# Mutations in a minibinder against an Actinoplanes nuclear transport factor 2 family protein

The target was a nuclear transport factor 2 family protein from Actinoplanes.

Target sequence: MSELASRLVRVLDEKRYDAMASVFTEDAVVATPTGEARGLAALVEKAQTNRPDGVMTQSFLTNQLITVDGATATIDANLLVVFIREGGSSNLFGERYHLTAVRTAHGWRISRVGGTPLWEAPVPDLKRLVP

Starting binder: DNYFFFPSLAELVFDTPTEYLVALAKAGGLDTDEYKEKAEKATPDEYMALFREGMKAIRKKNQ

This is the structural model for those sequences.
Amino acid sequence: MSELASRLVRVLDEKRYDAMASVFTEDAVVATPTGEARGLAALVEKAQTNRPDGVMTQSFLTNQLITVDGATATIDANLLVVFIREGGSSNLFGERYHLTAVRTAHGWRISRVGGTPLWEAPVPDLKRLVP
Amino acid sequence: DNYFFFPSLAELVFDTPTEYLVALAKAGGLDTDEYKEKAEKATPDEYMALFREGMKAIRKKNQ
Repeated sequence: MSELASRLVRVLDEKRYDAMASVFTEDAVVATPTGEARGLAALVEKAQTNRPDGVMTQSFLTNQLITVDGATATIDANLLVVFIREGGSSNLFGERYHLTAVRTAHGWRISRVGGTPLWEAPVPDLKRLVP
Repeated sequence: DNYFFFPSLAELVFDTPTEYLVALAKAGGLDTDEYKEKAEKATPDEYMALFREGMKAIRKKNQ
């Protein structure tokens, strides 16, 4: 279960959008306080559009509280993420994630994830050391 | 070539950075037409200022 939550943020950070099928169910929902999206294909398309190579992220998903009830599980966690913009100000966000996962024939998959920003701060002069 | 930040998985929900800011304005009770116009012209720093204003309005409305 903890590996699944780690895979979510690694796939996004590493821009491996074709691997999102190993993370999400086909009908997965992603929720924010201001809107939702449904469906793996739509999530992949938005990730590809909104996460270009000029923005790097590094995410730390920690302090996981995991509850398993049969074929369903929930994970509450803290996210710390830095958004790195080359040639400009970067930004640090502290967030709360709530995940719902279901067991499938291919293992556990996320059926719903919600995120809420808690705080943010600009990070001036942060240098990207990799392409 | 504007690299705008979408916290809390908003990059998977909204089609554009402008749409995200308009949704924040709506949730905060701010002028959505004004937000759309400003967002469409925003530099990355101006985008973050709009984001902070929207989040502040949402917090105030939830008090």

All structures and binding outcomes here are predictions from modeling, not measurements.

Variant 1. The binder changed F to K at positions 5 and 6 and M to Q at position 55. F5 had lain against a target patch including V55, F83 and F93, F6 against target N50, and M55 against target P117. Swapping in these residues was predicted to leave a much weaker binder, so the starting design remained the baseline. No reliable pose emerged. Charged and polar groups probably made poor substitutes for nonpolar packing.

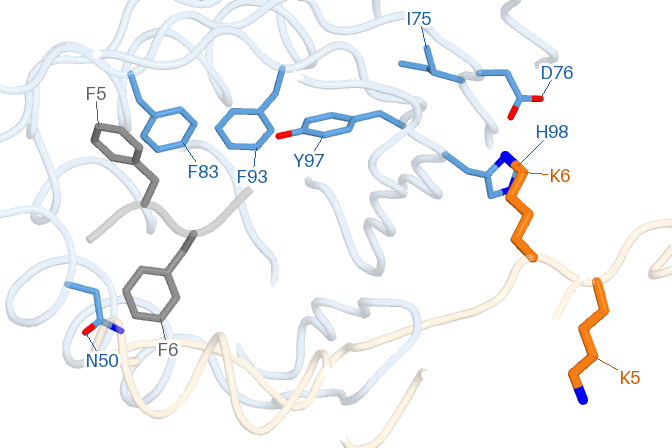
F to K at positions 5 and 6, overlaid on the baseline pose near target N50, F83 and F93, with old side chains gray, new ones orange and target residues blue. Each close-up shows one of several predicted models, with close polar atoms joined by dashes; the text follows the consensus of the predictions, so the two can differ.

Variant 2. The mutations were Y to S at position 3 and F to M at position 51. Y3 had touched target P52, G54 and V55, and F51 target F93. Carrying both, the modeled complex appeared about as stable as the baseline, which was kept. S3 preserved a backbone hydrogen bond to target R85 and M51 still met F93, so neither ring seemed essential.

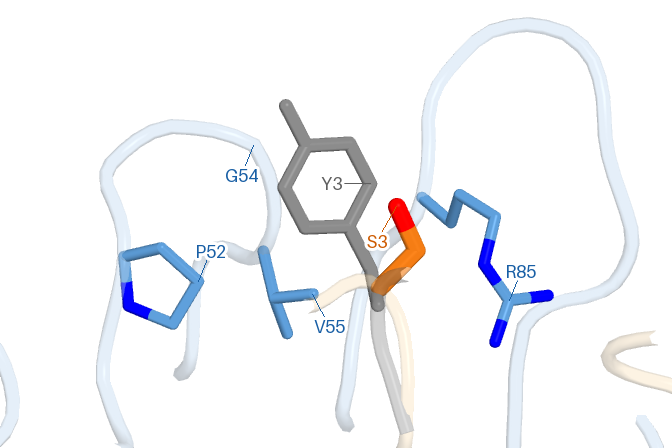
Y to S at position 3, with target P52, G54, V55 and R85.

Variant 3. In the binder's first helix, S became L at position 8 and L became M at position 9. S8 had adjoined target G115 to P117, and L9 target V30, Y97 and V113. The mutations compromised predicted affinity and were dropped. The new leucine met Y97 instead, while methionine extended to target L8 and L12. Binder V13 lost target T32, suggesting that the added bulk disturbed the helix's seating.

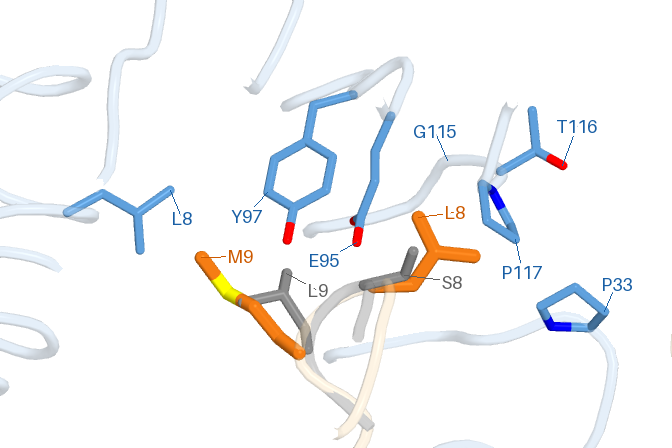
S to L at position 8 and L to M at position 9, with target E95, Y97 and G115 to P117.

Variant 4. This combined E to A at position 11, F to Y at position 14 and T to S at position 16. E11 had formed a salt bridge with target R51, F14 had rested on target T34, and T16 had no steady partner. Swapping these in gave a stronger predicted binder, which became the baseline. Y14 hydrogen-bonded to target T32, T34 and the backbone of T34 and G35. Its hydroxyl plausibly suited this polar edge well enough to offset the lost salt bridge.

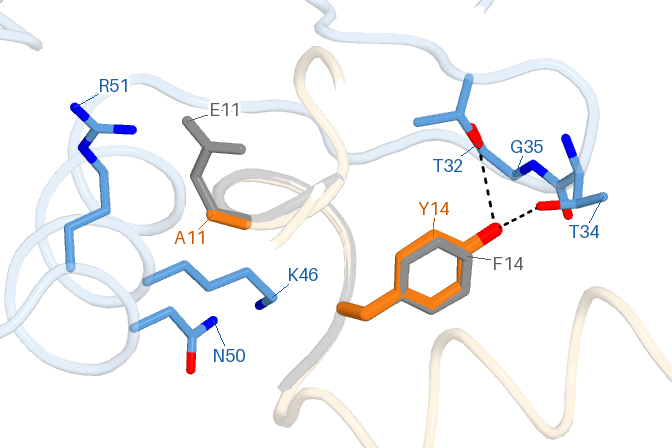
F to Y at position 14 and E to A at position 11, with target T32, T34, G35 and R51.

Variant 5. Two reversions followed, Y to F at position 14 and S to T at position 16. Y14 had bonded around target T34, while S16 only grazed target N50. Carrying them, the modeled complex appeared less stable than the baseline, which stood. F14 lay on T34 without side-chain hydrogen bonds. The preceding gain therefore depended on this pair, more likely on the tyrosine.

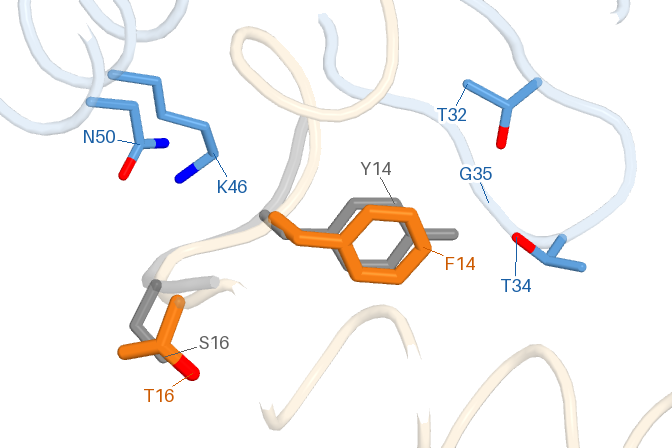
Y to F at position 14 and S to T at position 16, with target T32, T34, G35 and N50.

Variant 6. In the binder's opening loop, Y became H at position 3 and F became M at position 6. The old residues had touched target R85 and N50, respectively. The mutations boosted predicted affinity and were carried forward. H3 hydrogen-bonded to the N50 backbone and met target P52 and V55, while M6 stayed on N50. A smaller polar ring or a more flexible side chain may have eased the loop's fit.

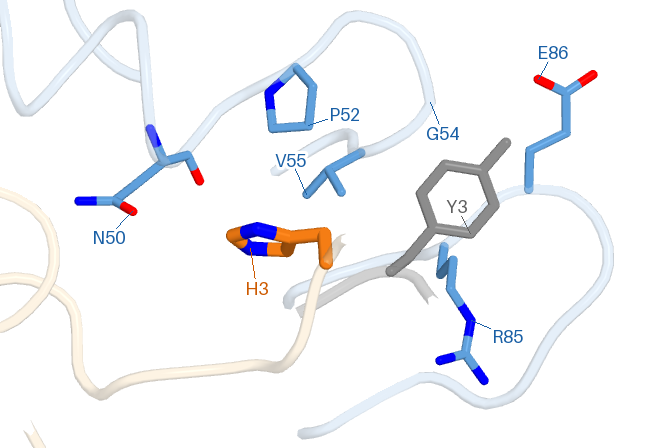
Y to H at position 3, with target N50, P52, V55 and R85.

Variant 7. The mutations were P to A at position 7 and Y to F at position 20. P7 had sat against target F93 and P117, both T34 and P117 being just within Y20's reach. Swapping these in left a weaker predicted binder, and they were discarded. A7 met target F83 and F93 but not P117, and neighboring contacts rearranged. Proline's rigidity may have held the loop in shape.

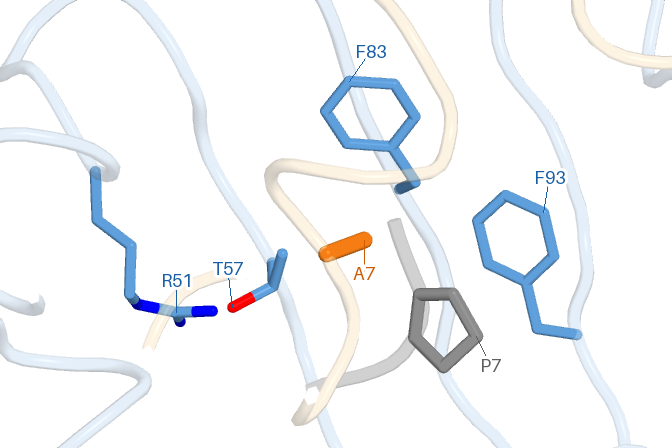
P to A at position 7, with the old binder overlaid on the new pose near target F83 and F93.

Variant 8. Here A became M at position 11 and I became V at position 58. A11 had bonded through its backbone to target N50, and I58 had brushed target T34. The modeled complex appeared as stable as the baseline, which was retained. M11 kept the bond and added packing with N50, R51 and F83 of the target, apparently for no net benefit.

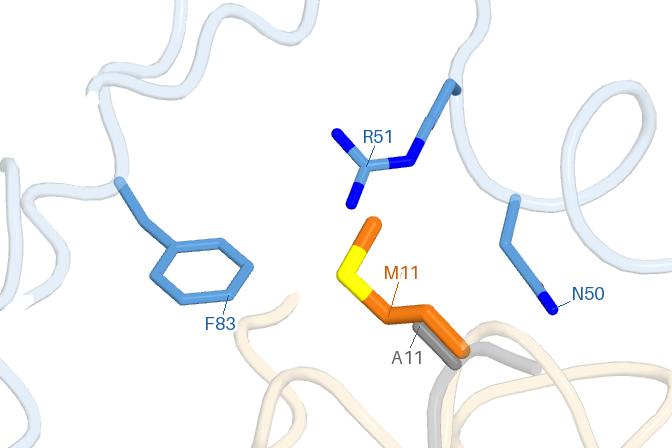
A to M at position 11, with target N50, R51 and F83.

Variant 9. This joined L to D at position 9, V to S at position 13 and M to L at position 55. L9 had nestled among target V30, Y97 and V113, V13 against target V30, T32 and G35 to A37, and M55 against target P117. The mutations severely compromised predicted affinity and were rejected. The model found no dependable binding mode. Placing a carboxylate among nonpolar side chains was a likely cause, though not an isolated one.

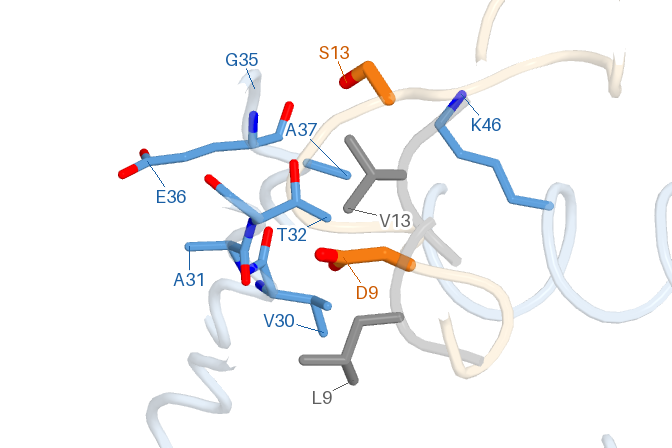
L to D at position 9 and V to S at position 13, overlaid on the baseline pose near target V30, T32 and G35 to A37.

Variant 10. The binder changed D to E at position 1 and F to V at position 5. D1 had paired with target R85, and F5 had spanned target F83, R85, S89 to N91 and F93. Swapping these in left an equally good predicted binder, and the baseline stayed. E1 had no steady partner, while V5 kept F83, R85 and F93. A small hydrophobic group seemed sufficient there.

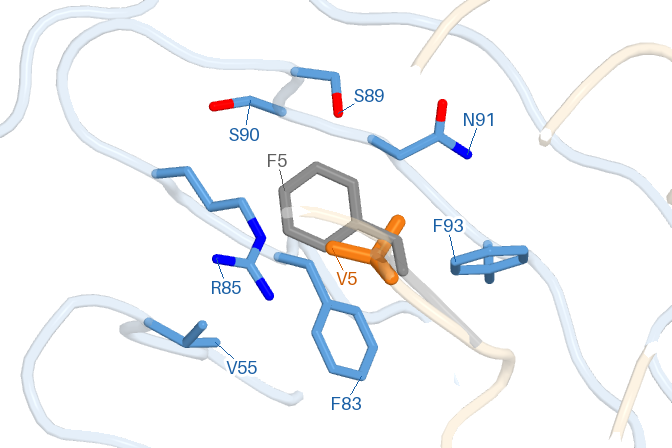
F to V at position 5, with target F83, R85, N91 and F93.

Variant 11. The mutations were Y to L at position 14 and M to Q at position 55. Y14 had hydrogen-bonded to target T34 and G35, and M55 had touched target P117. Carrying them, the complex was predicted to be far less stable than the baseline, which stood. No credible pose was obtained. Leucine lacks the tyrosine's hydroxyl, but Q55, shared with variant 1, could also have been responsible.

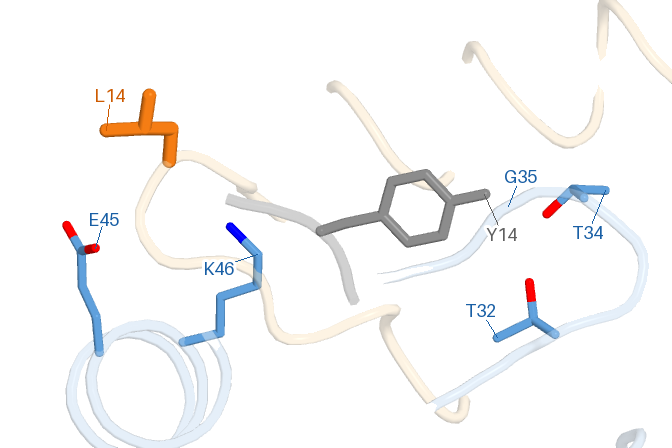
Y to L at position 14, overlaid on the baseline pose near target T32, T34 and G35.

Variant 12. Here F became M at position 5 and P became N at position 44, in the binder's fourth helix. F5 had covered the target's F83 and F93 patch, and P44 had met target R85. The mutations spared predicted affinity but were not adopted. M5 touched only target N91, and N44 hydrogen-bonded to target S89, perhaps making up for the lost packing.

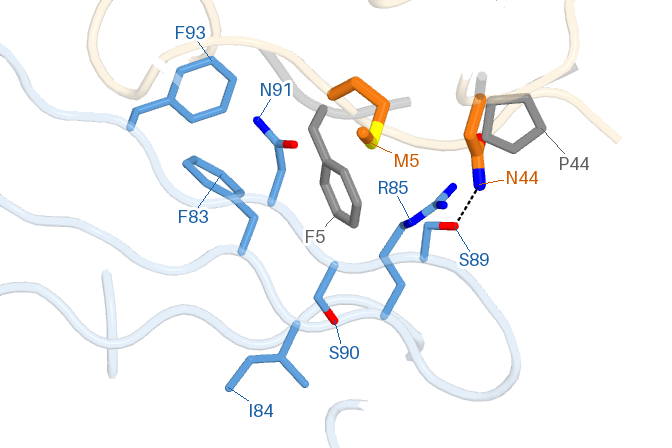
F to M at position 5 and P to N at position 44, with target F83, R85, S89, N91 and F93.

Variant 13. This paired S to F at position 8 with Y to H at position 14. S8 had hydrogen-bonded to target E95 and Y97, and Y14 to target T34 and G35. Swapping these in left a weaker predicted binder, which was set aside. F8 reached target V9, L12, L79 and V81 but gave up serine's side-chain bonds. H14 still bonded to T34 but missed the T34 and G35 backbone. Extra packing apparently did not repay these polar losses.

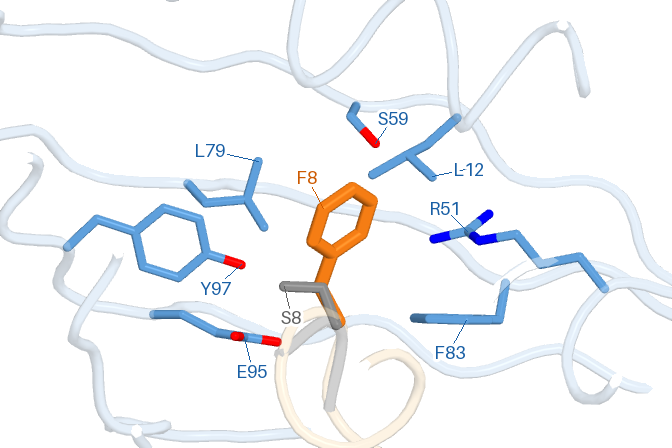
S to F at position 8, with target L12, L79, E95 and Y97.

Variant 14. The binder changed D to V at position 1 and P to Y at position 17. D1 had formed a salt bridge with target R85, and P17 had skimmed target N50. The modeled complex appeared less stable than the baseline, which was kept. V1 lost R85, and Y17 remained peripheral. Since variant 10 had tolerated losing that bridge, the contacts offered no clear explanation.

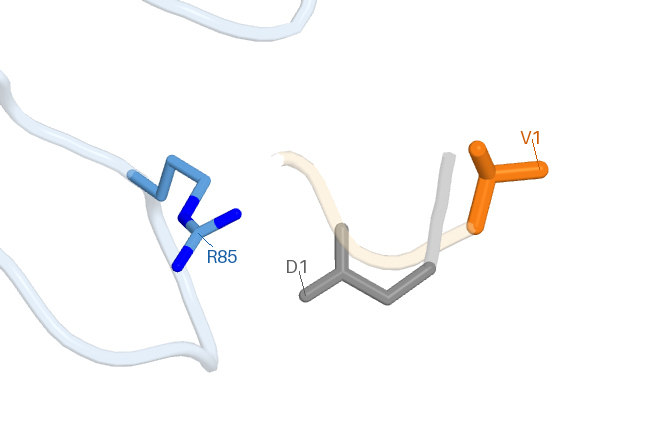
D to V at position 1, with target R85.

Variant 15. The mutations were S to R at position 8 and L to Y at position 9. S8 had bonded to target E95 and Y97, and L9 had fitted against target V30, Y97 and V113. They greatly compromised predicted affinity and were discarded. R8 formed a salt bridge with target D13 and a hydrogen bond with target T57, while Y9 left V113 and bonded to the target's G115 backbone. Crowding, or the cost of burying polar groups, may have outweighed these bonds.

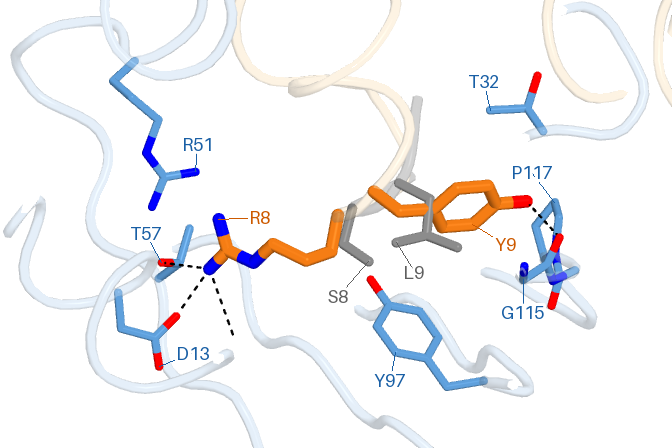
L to Y at position 9 and S to R at position 8, with target D13, T57, Y97 and G115.

Variant 16. Here M became I at position 6 and Y became F at position 14. M6 had rested on target N50, and Y14 had bonded to target T34 and G35. Swapping these in was predicted to weaken binding, so the baseline held. I6 scarcely reached N50, and F14 lay on T34 and G35 without side-chain bonds. As in variant 5, the missing hydroxyl was a plausible cause.

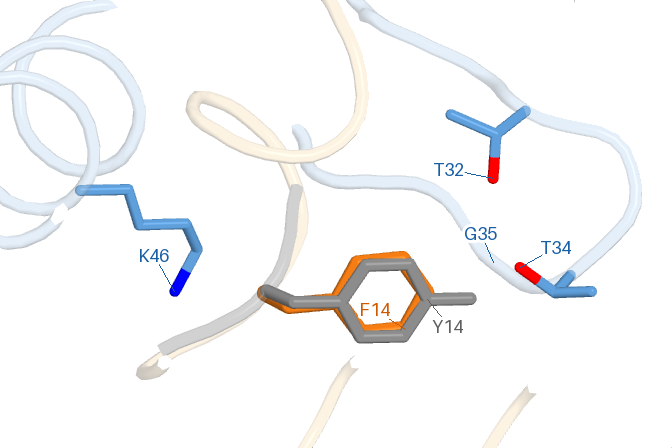
Y to F at position 14, with target T32, T34 and G35.

Variant 17. This combined Y to D at position 14 with A to L at position 23. Y14 had bonded to target T34 and G35, while A23 only brushed T34. Carrying both, the modeled complex appeared much less stable than the baseline, which remained. L23 pressed against T34, and D14 bonded to it but not to the T34 and G35 backbone. A short, charged group seemed unable to replace a ring-borne hydroxyl.

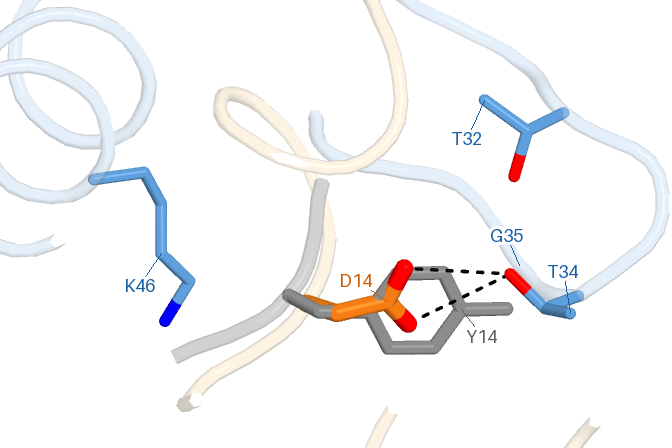
Y to D at position 14, with target T32, T34 and G35.

Variant 18. The binder changed F to Y at position 5 and L to F at position 9. F5 had covered target F83 and F93, and L9 had met target V30, Y97 and V113. The mutations compromised predicted affinity and were dropped. Y5 kept its packing and added a hydrogen bond to the target's S89 backbone. F9 left V30 and V113 for target T32, E95 and P117, suggesting that a ring did not fit leucine's site.

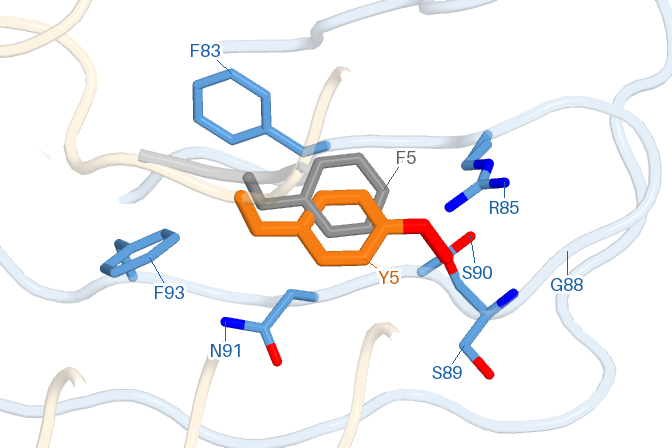
F to Y at position 5, with target F83, S89 and F93.

Variant 19. The mutations were F to I at position 5 and S to Q at position 8. F5 had spread over the target's F83 and F93 patch, and S8 had bonded to target E95 and Y97. Swapping these in gave a stronger predicted binder and a new baseline. I5 retained F83, N91 and F93, while Q8 hydrogen-bonded to target S59 and met target V81. Binder D45 and R52 gained bonds to target R85 and N91, respectively. Glutamine may have supplied reach without a charge or a ring, though neither mutation was tested alone.

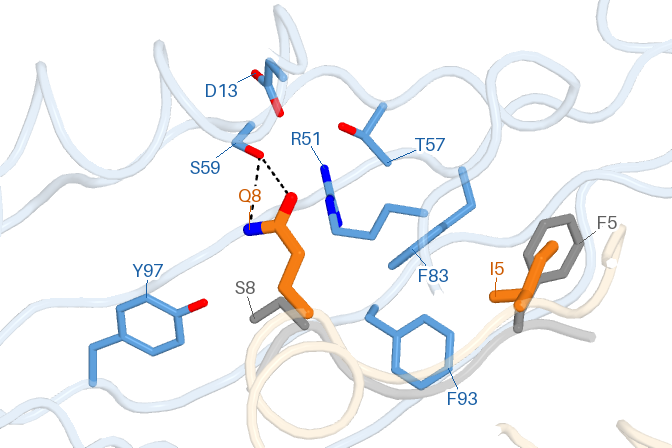
F to I at position 5 and S to Q at position 8, with target S59, F83, F93 and Y97.

Variant 19 was the best design overall, with a confidently modeled interface and far better predicted binding than the start. It retained H3, I5, M6, Q8, A11, Y14 and S16 from the mutations.

Final binder: DNHFIMPQLAALVYDSPTEYLVALAKAGGLDTDEYKEKAEKATPDEYMALFREGMKAIRKKNQ

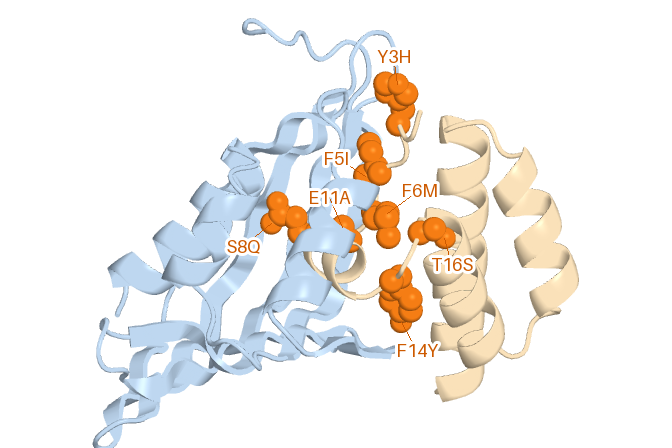
The final complex, with the target pale blue, the binder pale orange and side chains differing from the start as orange spheres.

Because mutations always came in groups, the preferences at single positions were inferences. The predictions favored a nonpolar core in the binder's first helix, with L9 against target V30, Y97 and V113, and binder L12 and V13 also gathered around V30. Every variant replacing L9 fared worse, whether with a longer, aromatic or charged side chain. Position 8 did best with a neutral polar residue, notably glutamine reaching target S59, and poorly in variants bearing leucine, phenylalanine or arginine. At position 14 the models consistently favored tyrosine, bonding to target T34 and G35, over phenylalanine, histidine, leucine or aspartate.

In the opening loop, the predictions favored a hydrophobic residue such as isoleucine at position 5, facing target F83 and F93, followed by methionine and proline, and disfavored lysines at positions 5 and 6. Position 11 could be small, since its backbone supplied the bond to target N50. Histidine served at position 3, although its own bond to N50 proved dispensable. In the final model, binder D15, D45 and R52 paired with target K46, R85 and E120, respectively. The predictions also gave reason for caution about replacing binder M55, and did not favor adding bulk merely to gain contacts.